A nanobody against a MoaD/ThiS family protein

The starting design was a nanobody that sat with its CDR3 loop against a MoaD/ThiS family protein from Betaproteobacteria, along a strand and a neighbouring helix. Every structure and binding outcome here was computed, and none was measured.

The target sequence: MSVVHINLPVPLRKLAKGATSIECQANTVLDALLKLDEIDASISARLLEDDRSALKRYINVYVDGKHISKTGGLQTTLANSSKLEIVTAFAGG

The starting nanobody: QVQLQESGGGLVQAGGSLRLSCAASGSLLGVNDMGWYRQAPGKQREFVAISTPKGLEIAGSVKGRFTISRDNAKNTVYLQMNSLEPEDTAVYYCNVREPEFRYWGQGTQVTVSA

Predicted structure:
């Protein structure tokens, strides 16, 4: 329904054909993250806990510059042309 | 390593020419729809040109000045930009189009000085 732009963190780019970012249709943040499995089946498992109820500890997601903890978490609704940014924290680095 | 990589940008005077290239490697080899979009400061990203199995499409605003070509053996598209004008100044993005996904490179800056 909504066309969203997803900026990929460097570790995911190899799995997404080397792209820096992609566009696809998704209605919520969770929908968007699960849809990435259509590109490579391992992607959502790198981003979400096994039960898909929360992001992995080192993963942060922003929609239009706001961290999703302030907008409804994984159920944050995406508008057309929303910019979703997936950020990986690099411990120790 | 798999890359979607633009090159050929730079600074050029009005009336000049540049040739952009975008190579896809790894899992993108053999992709049928490859092309170019651009985004000027403060504007939305806009279509420039695309190579598809049915042929080439080019935006009306650059028709006659820009041409797109493709080297299938290298899975590379080229954008030849002639008669450049200051309004052509933008970041030019390589794009791979699939039914459910569009894939974008990092972009290459083109700046046309008066």
């Amino acid at each position: 329904m909504s066309v969203v732009h997803i900026n990929l963190p460097v570790p995911l780019r190899k799995l997404a054909k080397g792209a820096t970012s992609i566009e696809c249709q998704a209605n919520t943040v969770l929908d968007a993250l699960l849809k990435l499995d259509e590109i490579d089946a391992s992607i959502s498992a790198r981003l979400l806990e096994d039960d898909r109820s929360a992001l992995k500890r080192y993963i942060n997601v922003y929609v239009d510059g706001k961290h999703i903890s302030k907008t409804g978490g994984l159920q944050t609704t995406l508008a057309n042309s929303s910019k979703l940014e997936i950020v990986t924290a690099f411990a120790g680095g | 390593q798999v890359q979607l990589q633009e090159s050929g940008g730079g600074l050029v005077q009005a009336g000049g020419s540049l040739r952009l290239s975008c190579a896809a490697s790894g899992s993108l080899l053999g992709v049928n729809d490859m092309g170019w979009y651009r985004q000027a400061p403060g504007k939305q990203r806009e279509f420039v040109a695309i190579s598809t199995p049915k042929g080439l499409e080019i935006a009306g605003s650059v028709k006659g000045r820009f041409t797109i070509s493709r080297d299938n053996a290298k899975n590379t598209v080229y954008l030849q930009m002639n008669s450049l004008e200051p309004e052509d100044t933008a970041v030019y993005y390589c794009n791979v189009r699939e039914p459910e996904f569009r894939y974008w490179g990092q972009g290459t800056q083109v700046t046309v000085s008066a």

Numbering runs sequentially along each chain, with no antibody scheme. The binder's R102 made a backbone-to-backbone hydrogen bond with target E23, and its framework residue W104 did likewise with target T20 and S21. Binder F101 and Y103 lay against the surface around target I22 and I39, while binder E100 paired with target K35. The binder's V2 and L28 rested on a target loop at K17. Each variant was made from the best design so far, the current lead, and compared with it.

The first variant combined L28K, F101G and Y103S. L28, in CDR1, had touched target K17. F101 had covered target I22, C24, K35, E38 and I39, and Y103 had met target K17, A19, I22 and I39. When binding was assessed, the variant was predicted to bind far less strongly than the current lead. No reliable pose emerged. Losing both rings probably removed much of the nonpolar contact, but the blame could not be assigned to any one substitution.

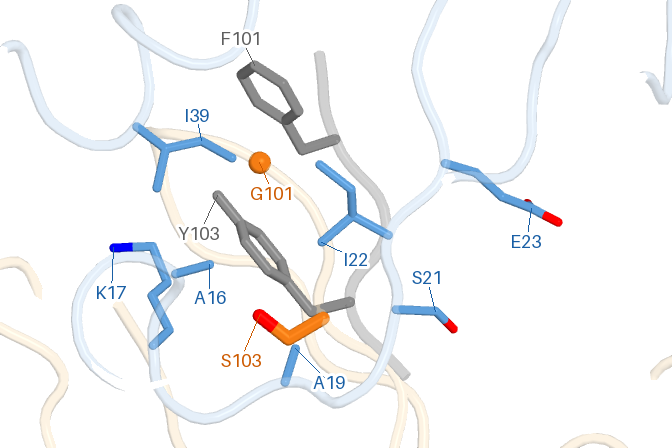
F101G and Y103S on the earlier design's pose near target K17, I22 and I39, with old side chains gray, new ones orange and target residues blue. Only one of the repeated predictions is pictured each time, with dashes for its possible hydrogen bonds; some don't hold up in repeat predictions, and the text doesn't count them.

Next, E100Q replaced the glutamate that formed a salt bridge with target K35 while sitting near the like charge of target E38. Versus the current lead, this variant was predicted to be about as good a binder, and it was not carried forward. Q100 hydrogen-bonded to K35, and binder V2 lost its contact with target K17. Relief of the repulsion from E38 may have offset the lost salt bridge.

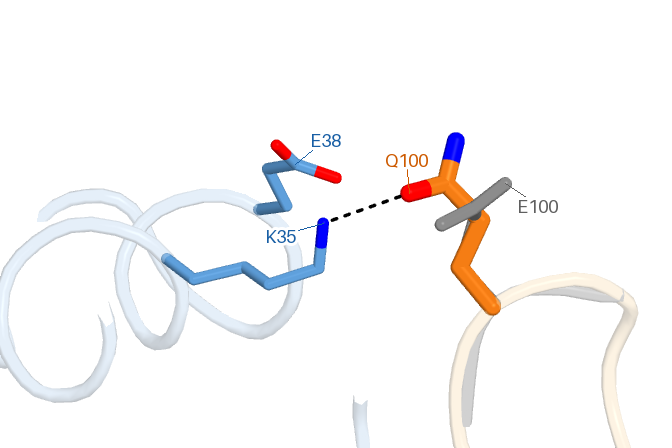
E100Q beside target K35 and E38.

F101S, R102N and Y103D together changed both rings over target I22 and I39, along with the residue whose backbone bonded to target E23. The variant was expected to bind far less avidly than the current lead. It could not be placed with confidence, plausibly because small polar or charged groups are poor partners for isoleucines.

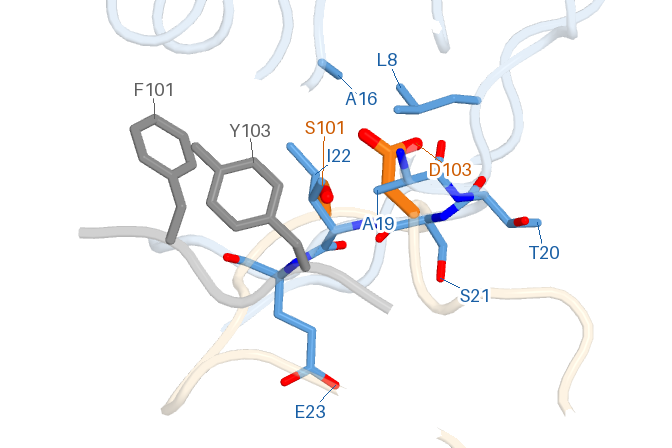
F101S and Y103D on the earlier pose, near target A19, I22 and E23.

F101T, R102K and Y103D altered the same stretch, with the same contacts at stake. The binder bearing them was modelled as engaging the target far less tightly than the current lead did. Its position was uncertain. Lysine preserved the charge at 102, so suspicion fell on the missing rings and the added aspartate, although the changes were not separated.

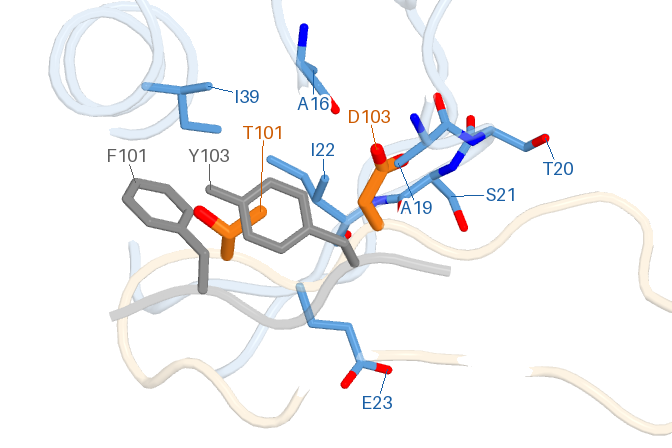
Y103D and F101T on the earlier pose, near target A19, I22 and I39.

Y103S then came alone, replacing the tyrosine that lay against target K17, A19, I22 and I39. Versus the current lead, it was predicted to bind far worse. No dependable complex was found, so this one change sufficed to upset the model. Serine kept a hydroxyl but presumably could not span the gap between the target's loop and helix.

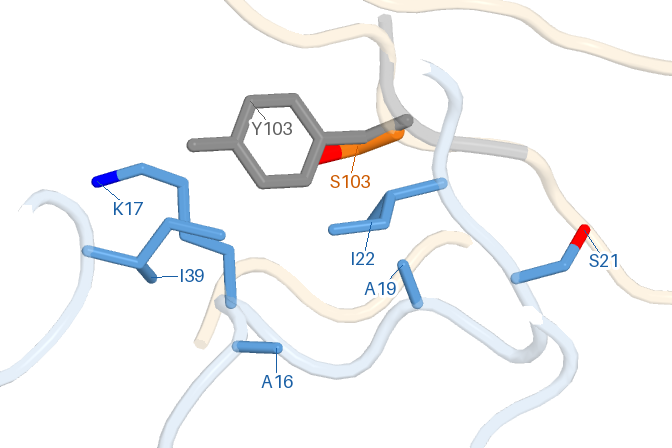
Y103S on the earlier pose, among target K17, A19, I22 and I39.

In CDR1, S27P changed a serine that only grazed target K17. On assessment, the computed binding was far weaker than the current lead's, with no trustworthy pose. So slight a contact does not explain that result, though proline may have forced the loop into another shape.

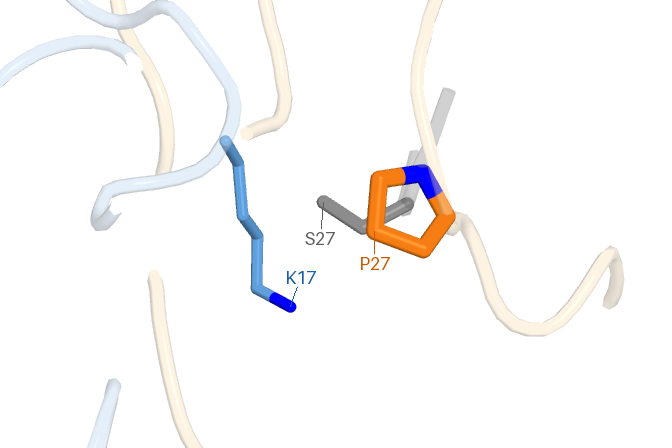
S27P on the earlier pose, beside target K17.

E98W changed a CDR3 glutamate that also just brushed target K17. Versus the current lead, this variant was predicted to be much the weaker binder. Its placement was unreliable, and the contacts offered little explanation. The bulky indole may have crowded CDR3, or a negative charge near the lysine may have been useful.

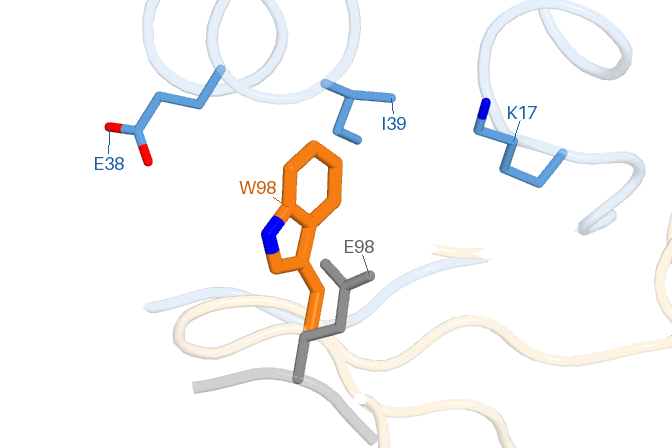
E98W with target K17, E38 and I39.

Y103L put a branched aliphatic side chain where the ring had met target K17, A19, I22 and I39. The variant was expected to bind far less avidly than the current lead. No new contacts could be trusted. Hydrophobicity alone was apparently insufficient, perhaps because leucine lacks tyrosine's reach and flat face.

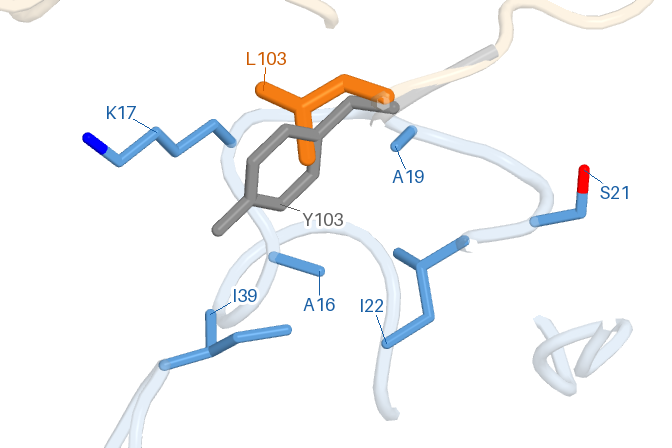
Y103L among target K17, A19, I22 and I39.

Y103R offered that same patch a long, positively charged side chain. The binder bearing it was predicted to engage the target far less tightly than the current lead did, and it had no convincing pose. Arginine had the reach, but its charge probably sat badly among nonpolar residues and beside target K17.

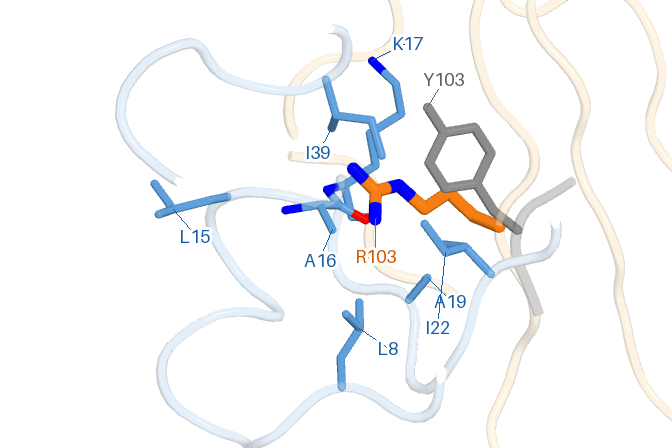
Y103R on the earlier pose, near target L15, K17, I22 and I39.

F101H exchanged the ring that rested on target I22, C24, K35, E38 and I39. Versus the current lead, it bound far worse in the prediction, leaving the arrangement of the complex unresolved. Histidine is aromatic too, but smaller and more polar, which suggested that this site preferred a larger, greasier ring.

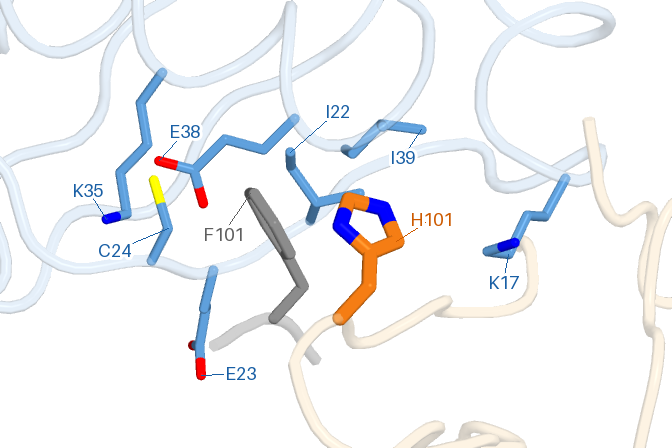
F101H on the earlier pose, among target I22, C24, K35, E38 and I39.

Y103M placed a flexible, nonpolar chain where tyrosine had stretched from target K17 to I39. The assessment predicted far weaker binding than for the current lead. No pose was well supported. As with leucine, the likely shortfall was the broad, rigid surface of the ring.

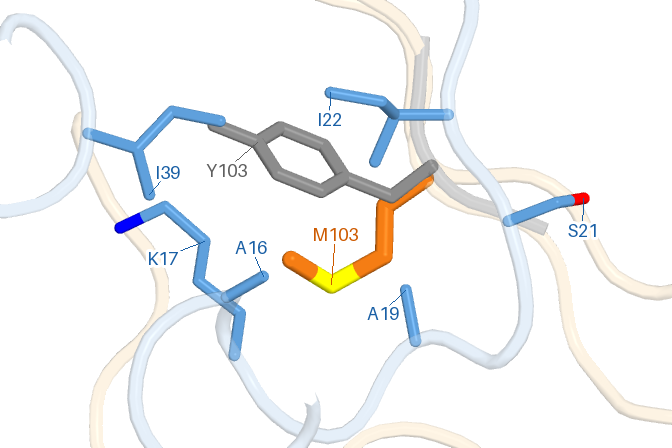
Y103M on the earlier pose, near target K17, A19, I22 and I39.

R102P changed the residue that paired through its backbone with target E23. Versus the current lead, this variant was computed to be by far the weaker binder. It could not be positioned reliably. Proline has no amide hydrogen and restricts the backbone, and either feature could have disrupted pairing with the target strand.

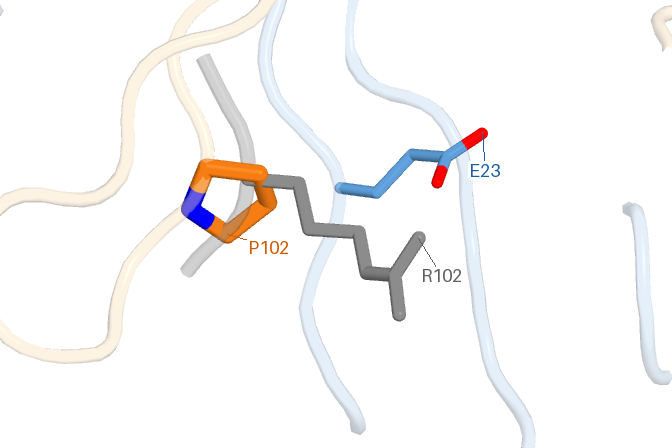
R102P on the earlier pose, opposite target E23.

E100I returned to the glutamate that bridged to target K35 near E38. The variant was expected to bind far less avidly than the current lead, and no credible pose was obtained. Since glutamine had been tolerated, lost charge was an unlikely cause. More plausibly, isoleucine could not hydrogen-bond to K35, or its branching strained the loop.

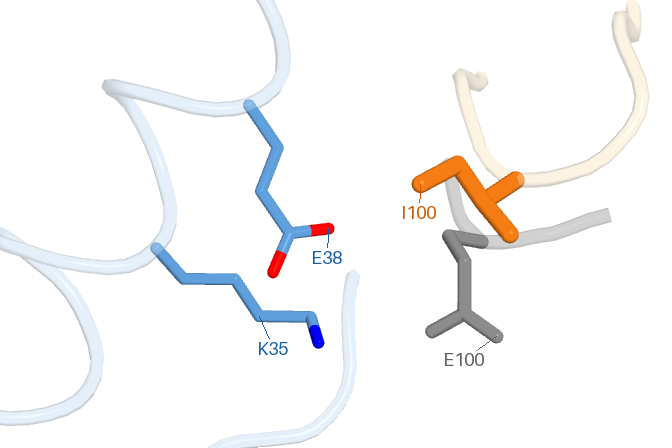
E100I on the earlier pose, beside target K35 and E38.

L28Y replaced the CDR1 leucine that leaned on target K17. The binder bearing it was predicted to engage the target more tightly than the current lead did, and it became the new lead. Yet Y28 made no consistent target contact in that model, and binder V2 no longer touched K17. The contacts therefore did not explain the gain, although an effect on loop shape was possible.

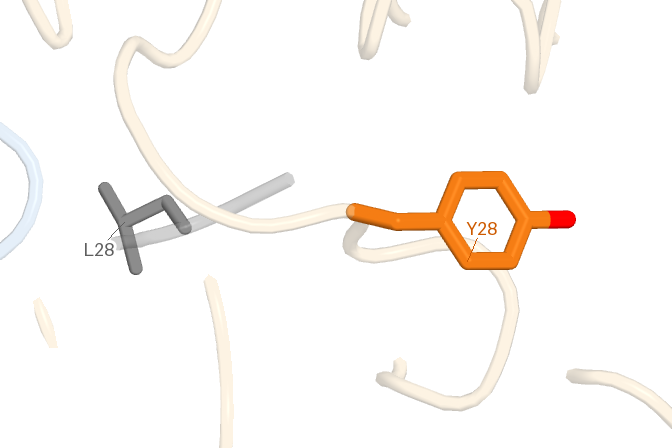
L28Y, with the old binder laid onto the new pose and no target residue near enough to be drawn.

On that background came V96A, F101Y and Y103H. V96 had only skimmed target K17, while both rings had held their original contacts, with Y103 also reaching target A16. Versus the current lead, the combination was predicted to bind far worse, and it was dropped. No firm pose remained. Greater polarity at both ring positions may have spoiled their packing, but the smaller residue at 96 could also have mattered.

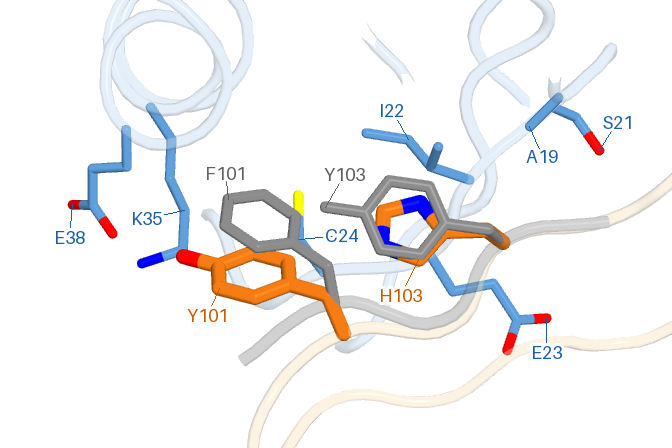
F101Y and Y103H on the earlier pose, near target A19, I22, C24, K35 and E38.

G30N, P99E and R102K were also made on the L28Y design. Neither G30 in CDR1 nor P99 in CDR3 had touched the target consistently, while R102 had its backbone bond to target E23. When assessed, the variant was predicted to bind far more strongly than the current lead, and all three substitutions were kept. N30 and E99 still made no regular contact, but K102 retained the backbone bond and also packed against E23.

Elsewhere, binder Q3 gained a hydrogen bond to the backbone of target K14 and settled against target K17, and binder S27 gained a backbone hydrogen bond to K17. The binder's L4, E98 and Y103 stopped packing against target G18, K17 and A16, respectively. The loops may have resettled once a glycine and a proline were replaced, but no single substitution could be credited.

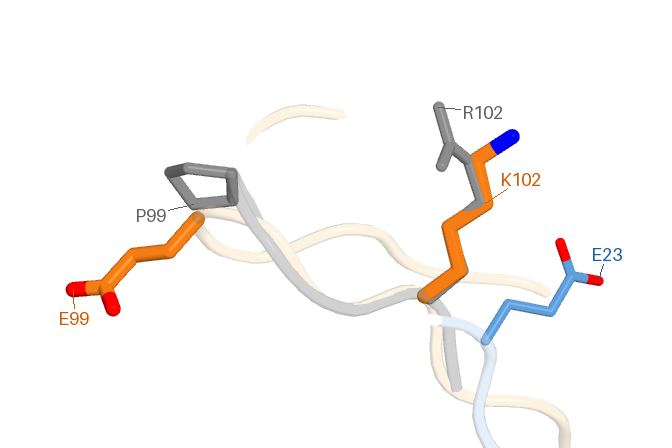
R102K and P99E, with target E23.

The best design overall thus carried L28Y, G30N, P99E and R102K: QVQLQESGGGLVQAGGSLRLSCAASGSYLNVNDMGWYRQAPGKQREFVAISTPKGLEIAGSVKGRFTISRDNAKNTVYLQMNSLEPEDTAVYYCNVREEEFKYWGQGTQVTVSA

It was predicted to bind far better than the start, with moderate confidence in its interface. In the final model, target K17 was surrounded by binder Q3, S27, Y28, E98 and Y103. Here Y28 did touch that lysine and hydrogen-bonded to its backbone, and E98 formed a salt bridge with it. Binder W104 kept its backbone pairing, lay against target H5, S21 and E23, and hydrogen-bonded to E23.

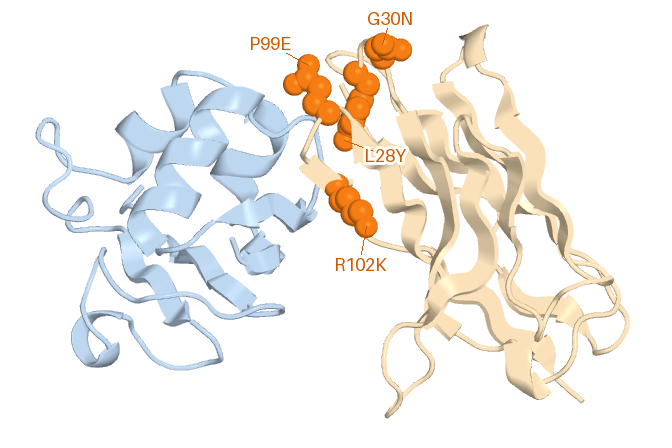
The whole final complex, with the target pale blue, the binder pale orange and side chains that differ from the start as orange spheres.

The predictions favored a binder whose residues 100 to 104 carried the interface. That meant a hydrogen-bonding glutamate or glutamine at 100 for target K35, and phenylalanine at 101 and tyrosine at 103 over target I22 and I39. It also meant a backbone at 102 and 104 free to pair with the target strand, with lysine or arginine at 102. Around that core, they favored tyrosine at 28 and, as a set, N30, E99 and K102. They disfavored small, aliphatic or charged replacements at 103, histidine at 101, isoleucine at 100, tryptophan at 98, and proline at 27 or 102.